Scientist: The target is a DHHA1 domain-containing protein from Eubacteriales: MALLAVKFNDKINLVFACSKNLKDINMGVLLKDAINLIDGKGGGSKVLAQGGGKNNGNLEATLDYAFMKIEKTL

The starting nanobody, numbered sequentially along the chain, is: QVQLQESGGGLVQAGGSLRLSCAASGRTSSITTMAWFRQTPGKEREFVAAIFRSNGLTLYADSVKGRLTISRGNAKNTVSLQMNVLKPDDTAVYYCAALTRRGSRYEFYWGQGTQVTVSS

Predicted starting complex, target first:
Amino acid sequence: MALLAVKFNDKINLVFACSKNLKDINMGVLLKDAINLIDGKGGGSKVLAQGGGKNNGNLEATLDYAFMKIEKTL
Amino acid sequence: QVQLQESGGGLVQAGGSLRLSCAASGRTSSITTMAWFRQTPGKEREFVAAIFRSNGLTLYADSVKGRLTISRGNAKNTVSLQMNVLKPDDTAVYYCAALTRRGSRYEFYWGQGTQVTVSS
Repeated sequence: MALLAVKFNDKINLVFACSKNLKDINMGVLLKDAINLIDGKGGGSKVLAQGGGKNNGNLEATLDYAFMKIEKTL
Repeated sequence: QVQLQESGGGLVQAGGSLRLSCAASGRTSSITTMAWFRQTPGKEREFVAAIFRSNGLTLYADSVKGRLTISRGNAKNTVSLQMNVLKPDDTAVYYCAALTRRGSRYEFYWGQGTQVTVSS
């Protein structure tokens, strides 16, 4: 499982990916929830999602939030 | 290892207030986030609130916005959850949680939980 972010100038790009068979985890849903913290847009499939938003200082908080949501499910 | 100890739970009338506290001990320098979750019998734990070390951002579940407030406590590695205008639907076991990060390794720790009961 990978929750990745790249900071570039005034933008943050997210890539969320997992193996199929992770129970009740949907990377598209997870990313759509998390990307709101960077005022962004994105989406994808159950196993792969990506999107982008503002470099507003919330990168680490966004990743931490995504991990918290996964821990609740797992 | 991180250990978490909740306190402040109890019985309160609807419309009342309660303040929960959570103190972290152990390898607390790795903590990046402290949070509150809650659970009612037969349901999964639900996110309530978090406070992030990186920038002090706070985040709330929609169901508690405007009524519950997470903040840092006076003691180091302590967080509080101020609970106002409590409703019977807020009745649950409230768990403190901590997310740690060491390099690329993330670990998640839970407290024992504290019962909050809101009577009508």

Colleague: All structures and outcomes here are computed predictions, not measurements, and real binding may differ.

Scientist: Does the Y106R variant lose affinity for the target?

Colleague: No, it is predicted to gain affinity. In the binder's CDR3, Y106 rests against the target's F67. Arginine keeps that contact and adds a salt bridge to the target's D64, so its long, positively tipped side chain seems to suit both neighbors. Y106R enters the parent sequence.

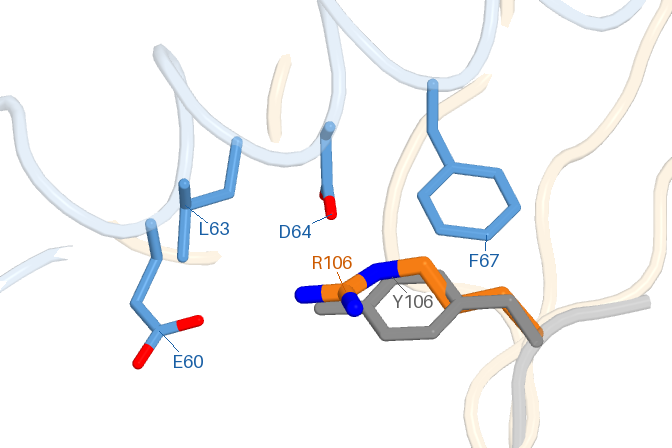
Y106R, with the old side chain in gray, the new one in orange, and target residues E60, L63, D64 and F67 in blue. Throughout, dashed lines are the polar contacts of just the one model drawn; the text follows the consensus of the predictions, so the two can differ.

Scientist: Is binding preserved, improved, or reduced following R106W?

Colleague: Preserved, by the prediction. Tryptophan trades the salt bridge for a hydrogen bond to the target's D64 and lies against its L3, L63 and F67. The broader nonpolar contact may make up for the lost charge. With no clear gain, the parent sequence keeps arginine.

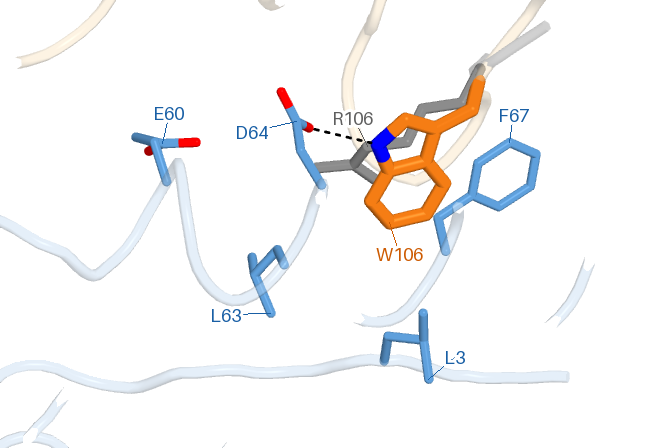
R106W beside target residues L3, E60, L63, D64 and F67.

Scientist: Would F52Y tighten or loosen the grip on the target?

Colleague: Loosen it, in the model. F52 in CDR2 sits against A61, D64, Y65 and M68 on a target helix, whereas tyrosine keeps only A61 and D64. The added hydroxyl may be hard to accommodate there. F52 stays.

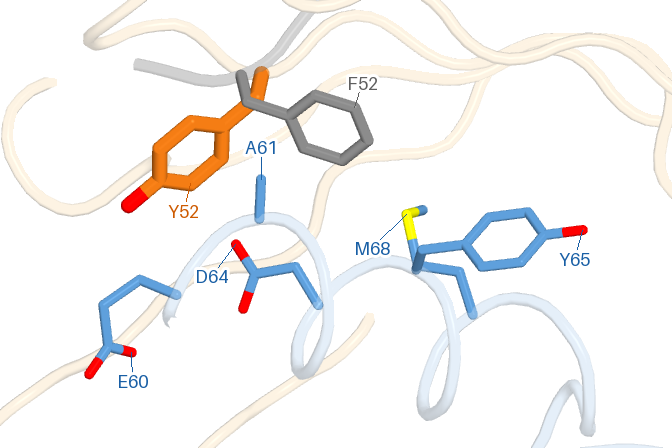
F52Y with target residues E60, A61, D64, Y65 and M68.

Scientist: Does the F52D variant weaken or strengthen the association with the target?

Colleague: It is predicted to weaken it greatly, and no reliable bound arrangement emerges. Aspartate removes the ring and would put a negative charge near the target's D64, both plausible causes. The edit is dropped.

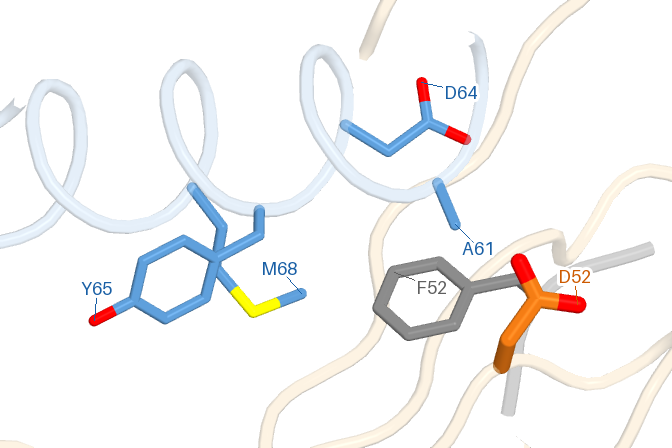
F52D with target residues A61, D64, Y65 and M68.

Scientist: Real talk, is E107S/F108S bad news for binding?

Colleague: No, good news: predicted binding rises. In CDR3, E107 has no lasting target contact, and its replacement just grazes the target's F67. F108 lies against the target's M68 and E71, while S108 touches E71 and hydrogen bonds to it. The binder's A35 and L99 now reach M68.

Removing the ring may let the surfaces settle together, and removing a negative charge may help near an acidic helix. The two effects can't be separated, and both edits join the parent sequence.

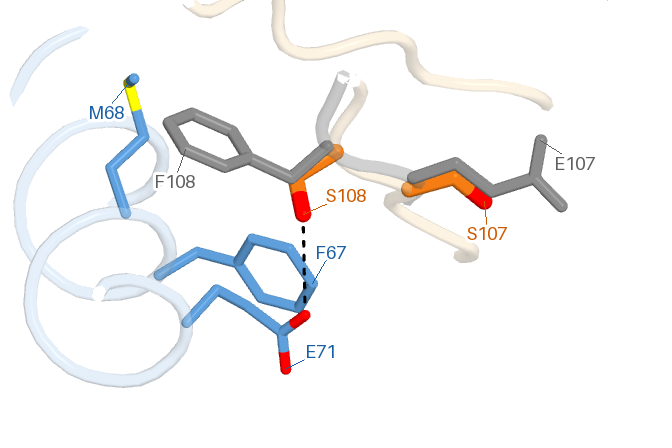
E107S/F108S with target residues F67, M68 and E71.

Scientist: Does the L57V variant lose affinity?

Colleague: Yes, a large loss is predicted. The binder's L57, in CDR2, only brushes the target's L37, N58 and A61, and the shorter valine brushes N58 alone. The binder's N55 also loses its hydrogen bond to the backbone of the target's G57, and its F37 leaves the target's K72. Leucine may help position the loop, and it stays.

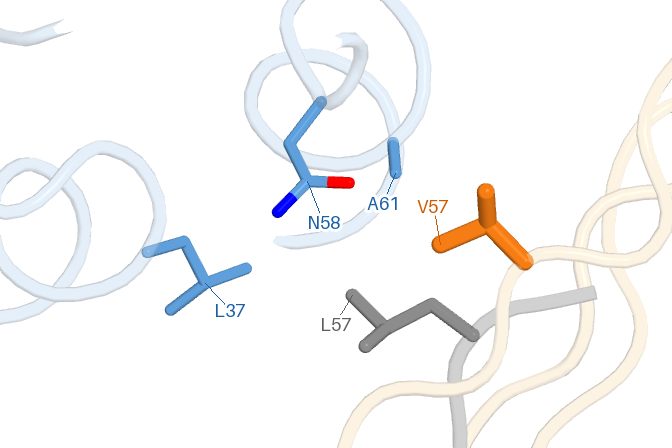
L57V with target residues L37, N58 and A61.

Scientist: Is binding preserved, improved, or reduced following A35W/F52Y?

Colleague: Sharply reduced, the prediction says. In CDR1, A35 touches the target's M68, and tryptophan spreads over D64, Y65 and M68. Y52 hydrogen bonds to the backbone of the target's A61 but gives up D64 and Y65. Meanwhile the binder's T33 loses its hold on D64 and M68. The extra bulk may crowd it out, though the blame can't be divided between the edits. Neither is kept.

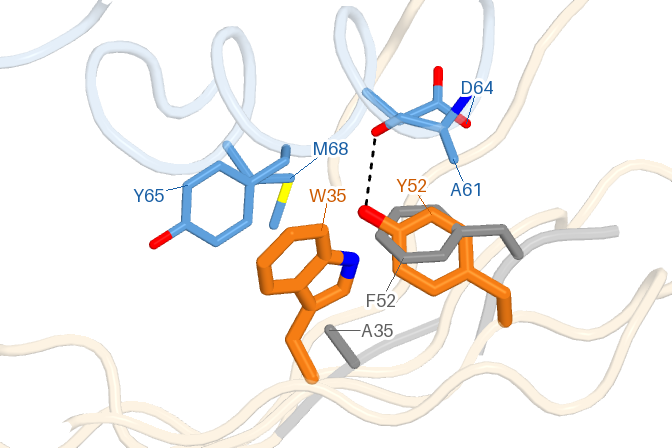
A35W/F52Y with target residues A61, D64, Y65 and M68.

Scientist: Would F52Y alone tighten or loosen the grip, now that the parent sequence has both serines?

Colleague: Loosen it a great deal, in the model. Tyrosine keeps the target's A61 and D64 but loses Y65, and the binder's N55 again lets go of the target's G57 backbone. So F52Y is costly even without A35W, perhaps because it shifts CDR2. It is set aside.

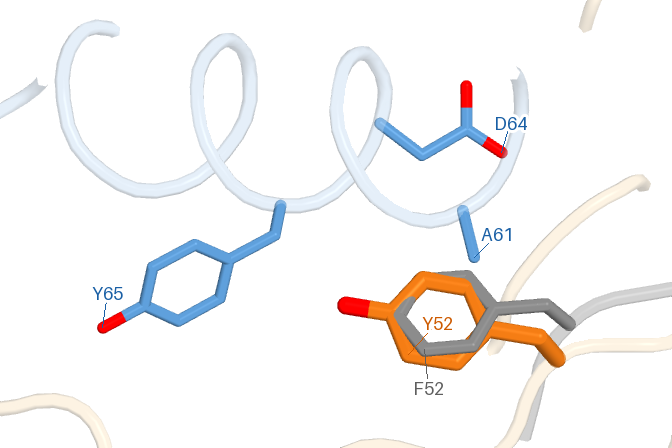
F52Y with target residues A61, D64 and Y65.

Scientist: Does F52Y/N55K weaken or strengthen the association?

Colleague: It is expected to weaken it severely, leaving no dependable complex to inspect. The binder's N55 normally hydrogen bonds to G57 and N58 in a target loop, which a long lysine may struggle to copy. But F52Y is already damaging, so lysine's share is unknown. Both edits are discarded.

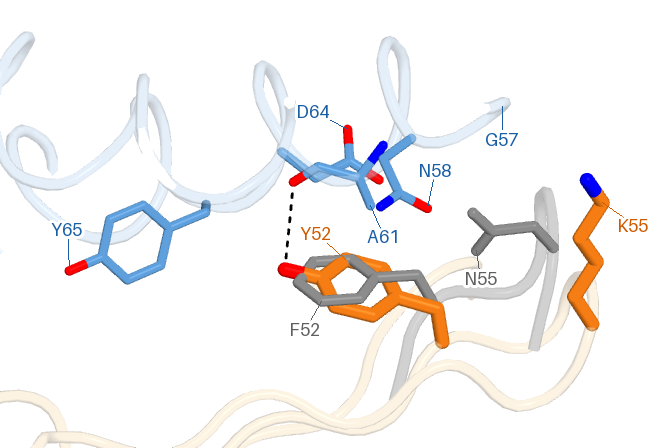
F52Y/N55K with target residues G57, N58, A61, D64 and Y65.

Scientist: Is going back with R106Y bad news for binding?

Colleague: Yes, predicted binding suffers badly. In the current parent sequence, R106 forms salt bridges with the target's E60 and D64 and lies along L63 and F67. Tyrosine hydrogen bonds to D64 and touches it and F67, but misses E60 and L63. It seems to offer neither arginine's charge nor tryptophan's breadth. R106 remains.

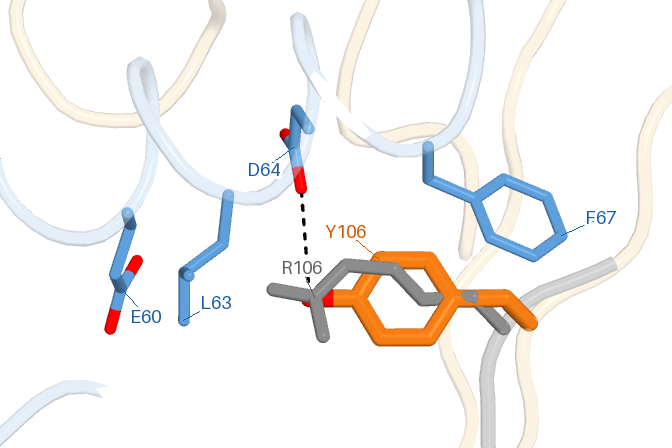
R106Y with target residues E60, L63, D64 and F67.

Scientist: Does the R53L variant lose affinity?

Colleague: Yes, the computed loss is large. Neither arginine nor leucine at this CDR2 position makes a stable target contact, so direct contacts don't explain it. The binder's F52 does lose the target's Y65, and its N55 loses the bond to G57, hinting that R53 supports the loop's shape. It stays in the parent sequence.

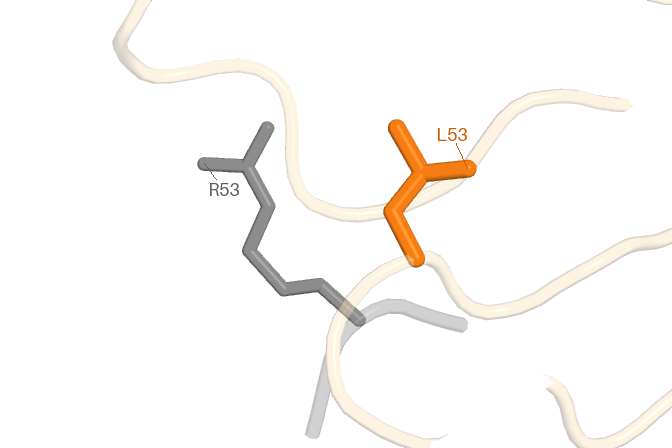
R53L, with no target residue near enough to be drawn.

Scientist: Is binding preserved, improved, or reduced following T33Y?

Colleague: Heavily reduced, according to the model, which can't place the binder with confidence. T33 in CDR1 hydrogen bonds to the target's D64 and fits against D64 and M68. Tyrosine also has a hydroxyl, but at the end of a ring that is probably too large for this spot. T33 is retained.

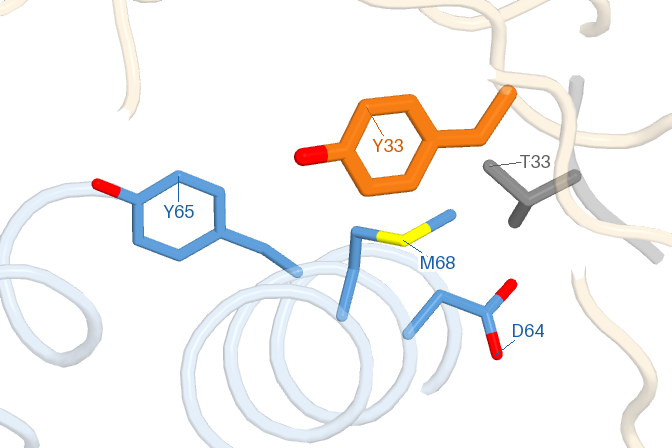
T33Y with target residues D64, Y65 and M68.

Scientist: Would L57I tighten or loosen the grip?

Colleague: It is predicted to loosen it, though less than valine does. Isoleucine makes the same light contacts as leucine with the target's L37, N58 and A61, so these don't account for the drop. Like valine, it branches close to the backbone, which may suit the loop poorly. Leucine stays.

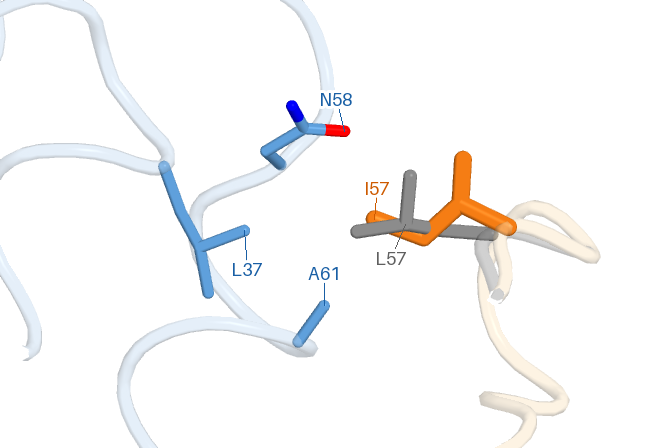
L57I with target residues L37, N58 and A61.

Scientist: Does L57N/R106K weaken or strengthen the association?

Colleague: It weakens the predicted association greatly, and no trustworthy pose remains. Asparagine makes the binder's position 57 polar. Lysine keeps the charge at 106 but lacks arginine's flat, branched tip, which may help span the target's E60 and D64. Either edit could be responsible, and neither is carried forward.

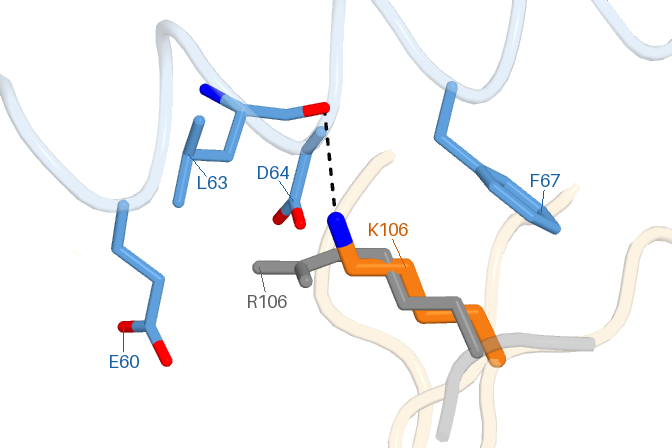
R106K with target residues E60, L63, D64 and F67.

Scientist: Real talk, is L57I/R106V bad news for binding?

Colleague: Yes, predicted binding falls steeply, again without a convincing complex. L57I alone costs less, which suggests that R106V adds to the harm. Valine is short and cannot form salt bridges or side-chain hydrogen bonds with the target's E60 and D64. The parent sequence is unchanged.

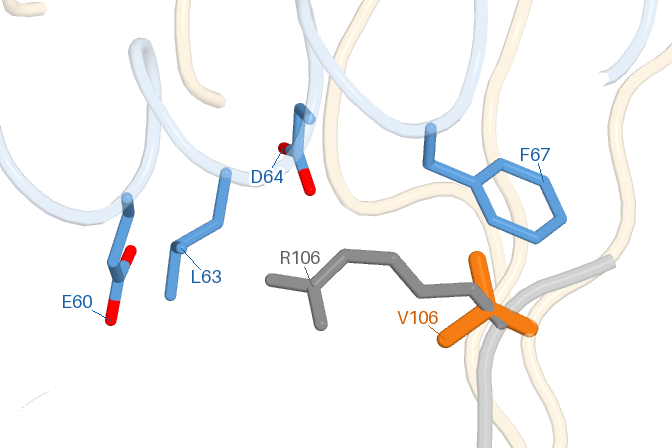
R106V with target residues E60, L63, D64 and F67.

Scientist: Does the N55T variant lose affinity?

Colleague: Yes, a great deal in the prediction. The binder's N55 hydrogen bonds to the target's N58 and the backbone of G57, while threonine merely skims G57. Being polar is apparently not enough without the amide's reach and geometry. Contacts gained elsewhere don't compensate, and N55 is kept.

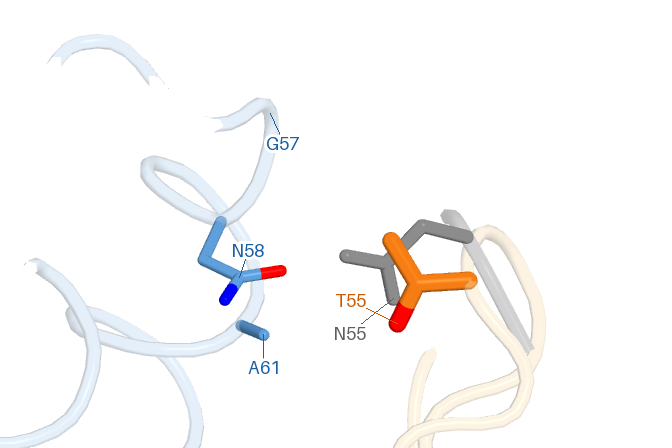
N55T with target residues G57, N58 and A61.

Scientist: Is binding preserved, improved, or reduced following L99V?

Colleague: Improved, by the prediction. At this CDR3 position, valine touches the same target residues as leucine: D64, F67 and M68. The binder's S108 also comes to rest against F67. The smaller side chain may allow a snugger fit, though the contacts change too little to be sure. L99V joins the parent sequence.

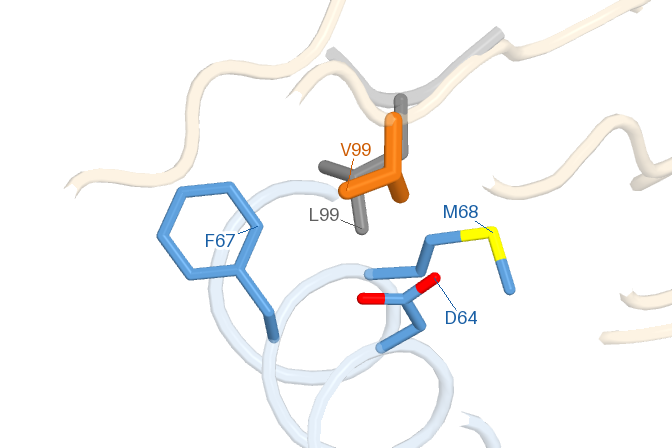
L99V with target residues D64, F67 and M68.

Scientist: With V99 in place, would F52Y tighten or loosen the grip?

Colleague: Loosen it markedly, the model says. Tyrosine touches the target's A61 and D64 and hydrogen bonds to the A61 backbone, but loses Y65, and the binder's N55 loses its bond to G57. The new hydrogen bond does not seem to repay the disturbance to CDR2. F52 stays.

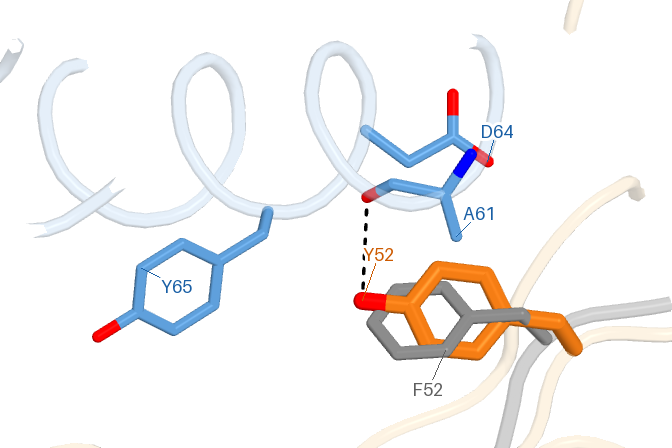
F52Y with target residues A61, D64 and Y65.

Scientist: Which design comes out best overall?

Colleague: The one carrying L99V/Y106R/E107S/F108S, which is predicted to bind far better than the starting nanobody, with a confidently modelled interface: QVQLQESGGGLVQAGGSLRLSCAASGRTSSITTMAWFRQTPGKEREFVAAIFRSNGLTLYADSVKGRLTISRGNAKNTVSLQMNVLKPDDTAVYYCAAVTRRGSRRSSYWGQGTQVTVSS

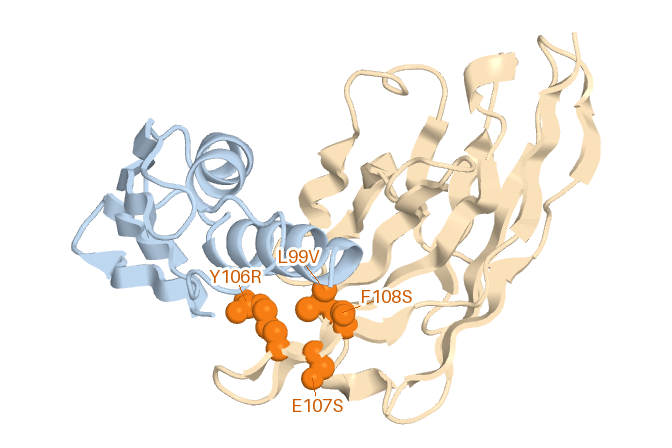
The whole final complex, with the target in pale blue, the binder in pale orange, and side chains that differ from the start as orange spheres.

Scientist: So what does this target want from a binder?

Colleague: The predictions favor a close fit along the target's helix from E60 to K72, with polar partners for its charged residues and nonpolar ones for Y65, F67 and M68. The target's D64 takes hydrogen bonds from the binder's T32 and T33 and a salt bridge from R106, while R101 and R106 pair with the target's E60. Tryptophan does about as well at 106 in the one background tried, so broad packing may substitute for charge.

Around the target's F67, M68 and E71, the predictions favor compact binder side chains: T33, A35, V99 and the serine pair at 107 and 108. In CDR2, they favor phenylalanine at 52, arginine at 53, leucine at 57, and asparagine at 55 to hold the target's G57 and N58. The binder's framework completes the modelled interface, with F47 and L59 on the target's Y65, and F37, E44, R45 and W110 around its K72, though no edit tests these.

The predictions argue against tyrosine or aspartate at the binder's 52, tyrosine at 33 or 106, threonine at 55, and valine or isoleucine at 57. They also warn against treating a CDR2 residue as free to change just because it makes little contact with the target.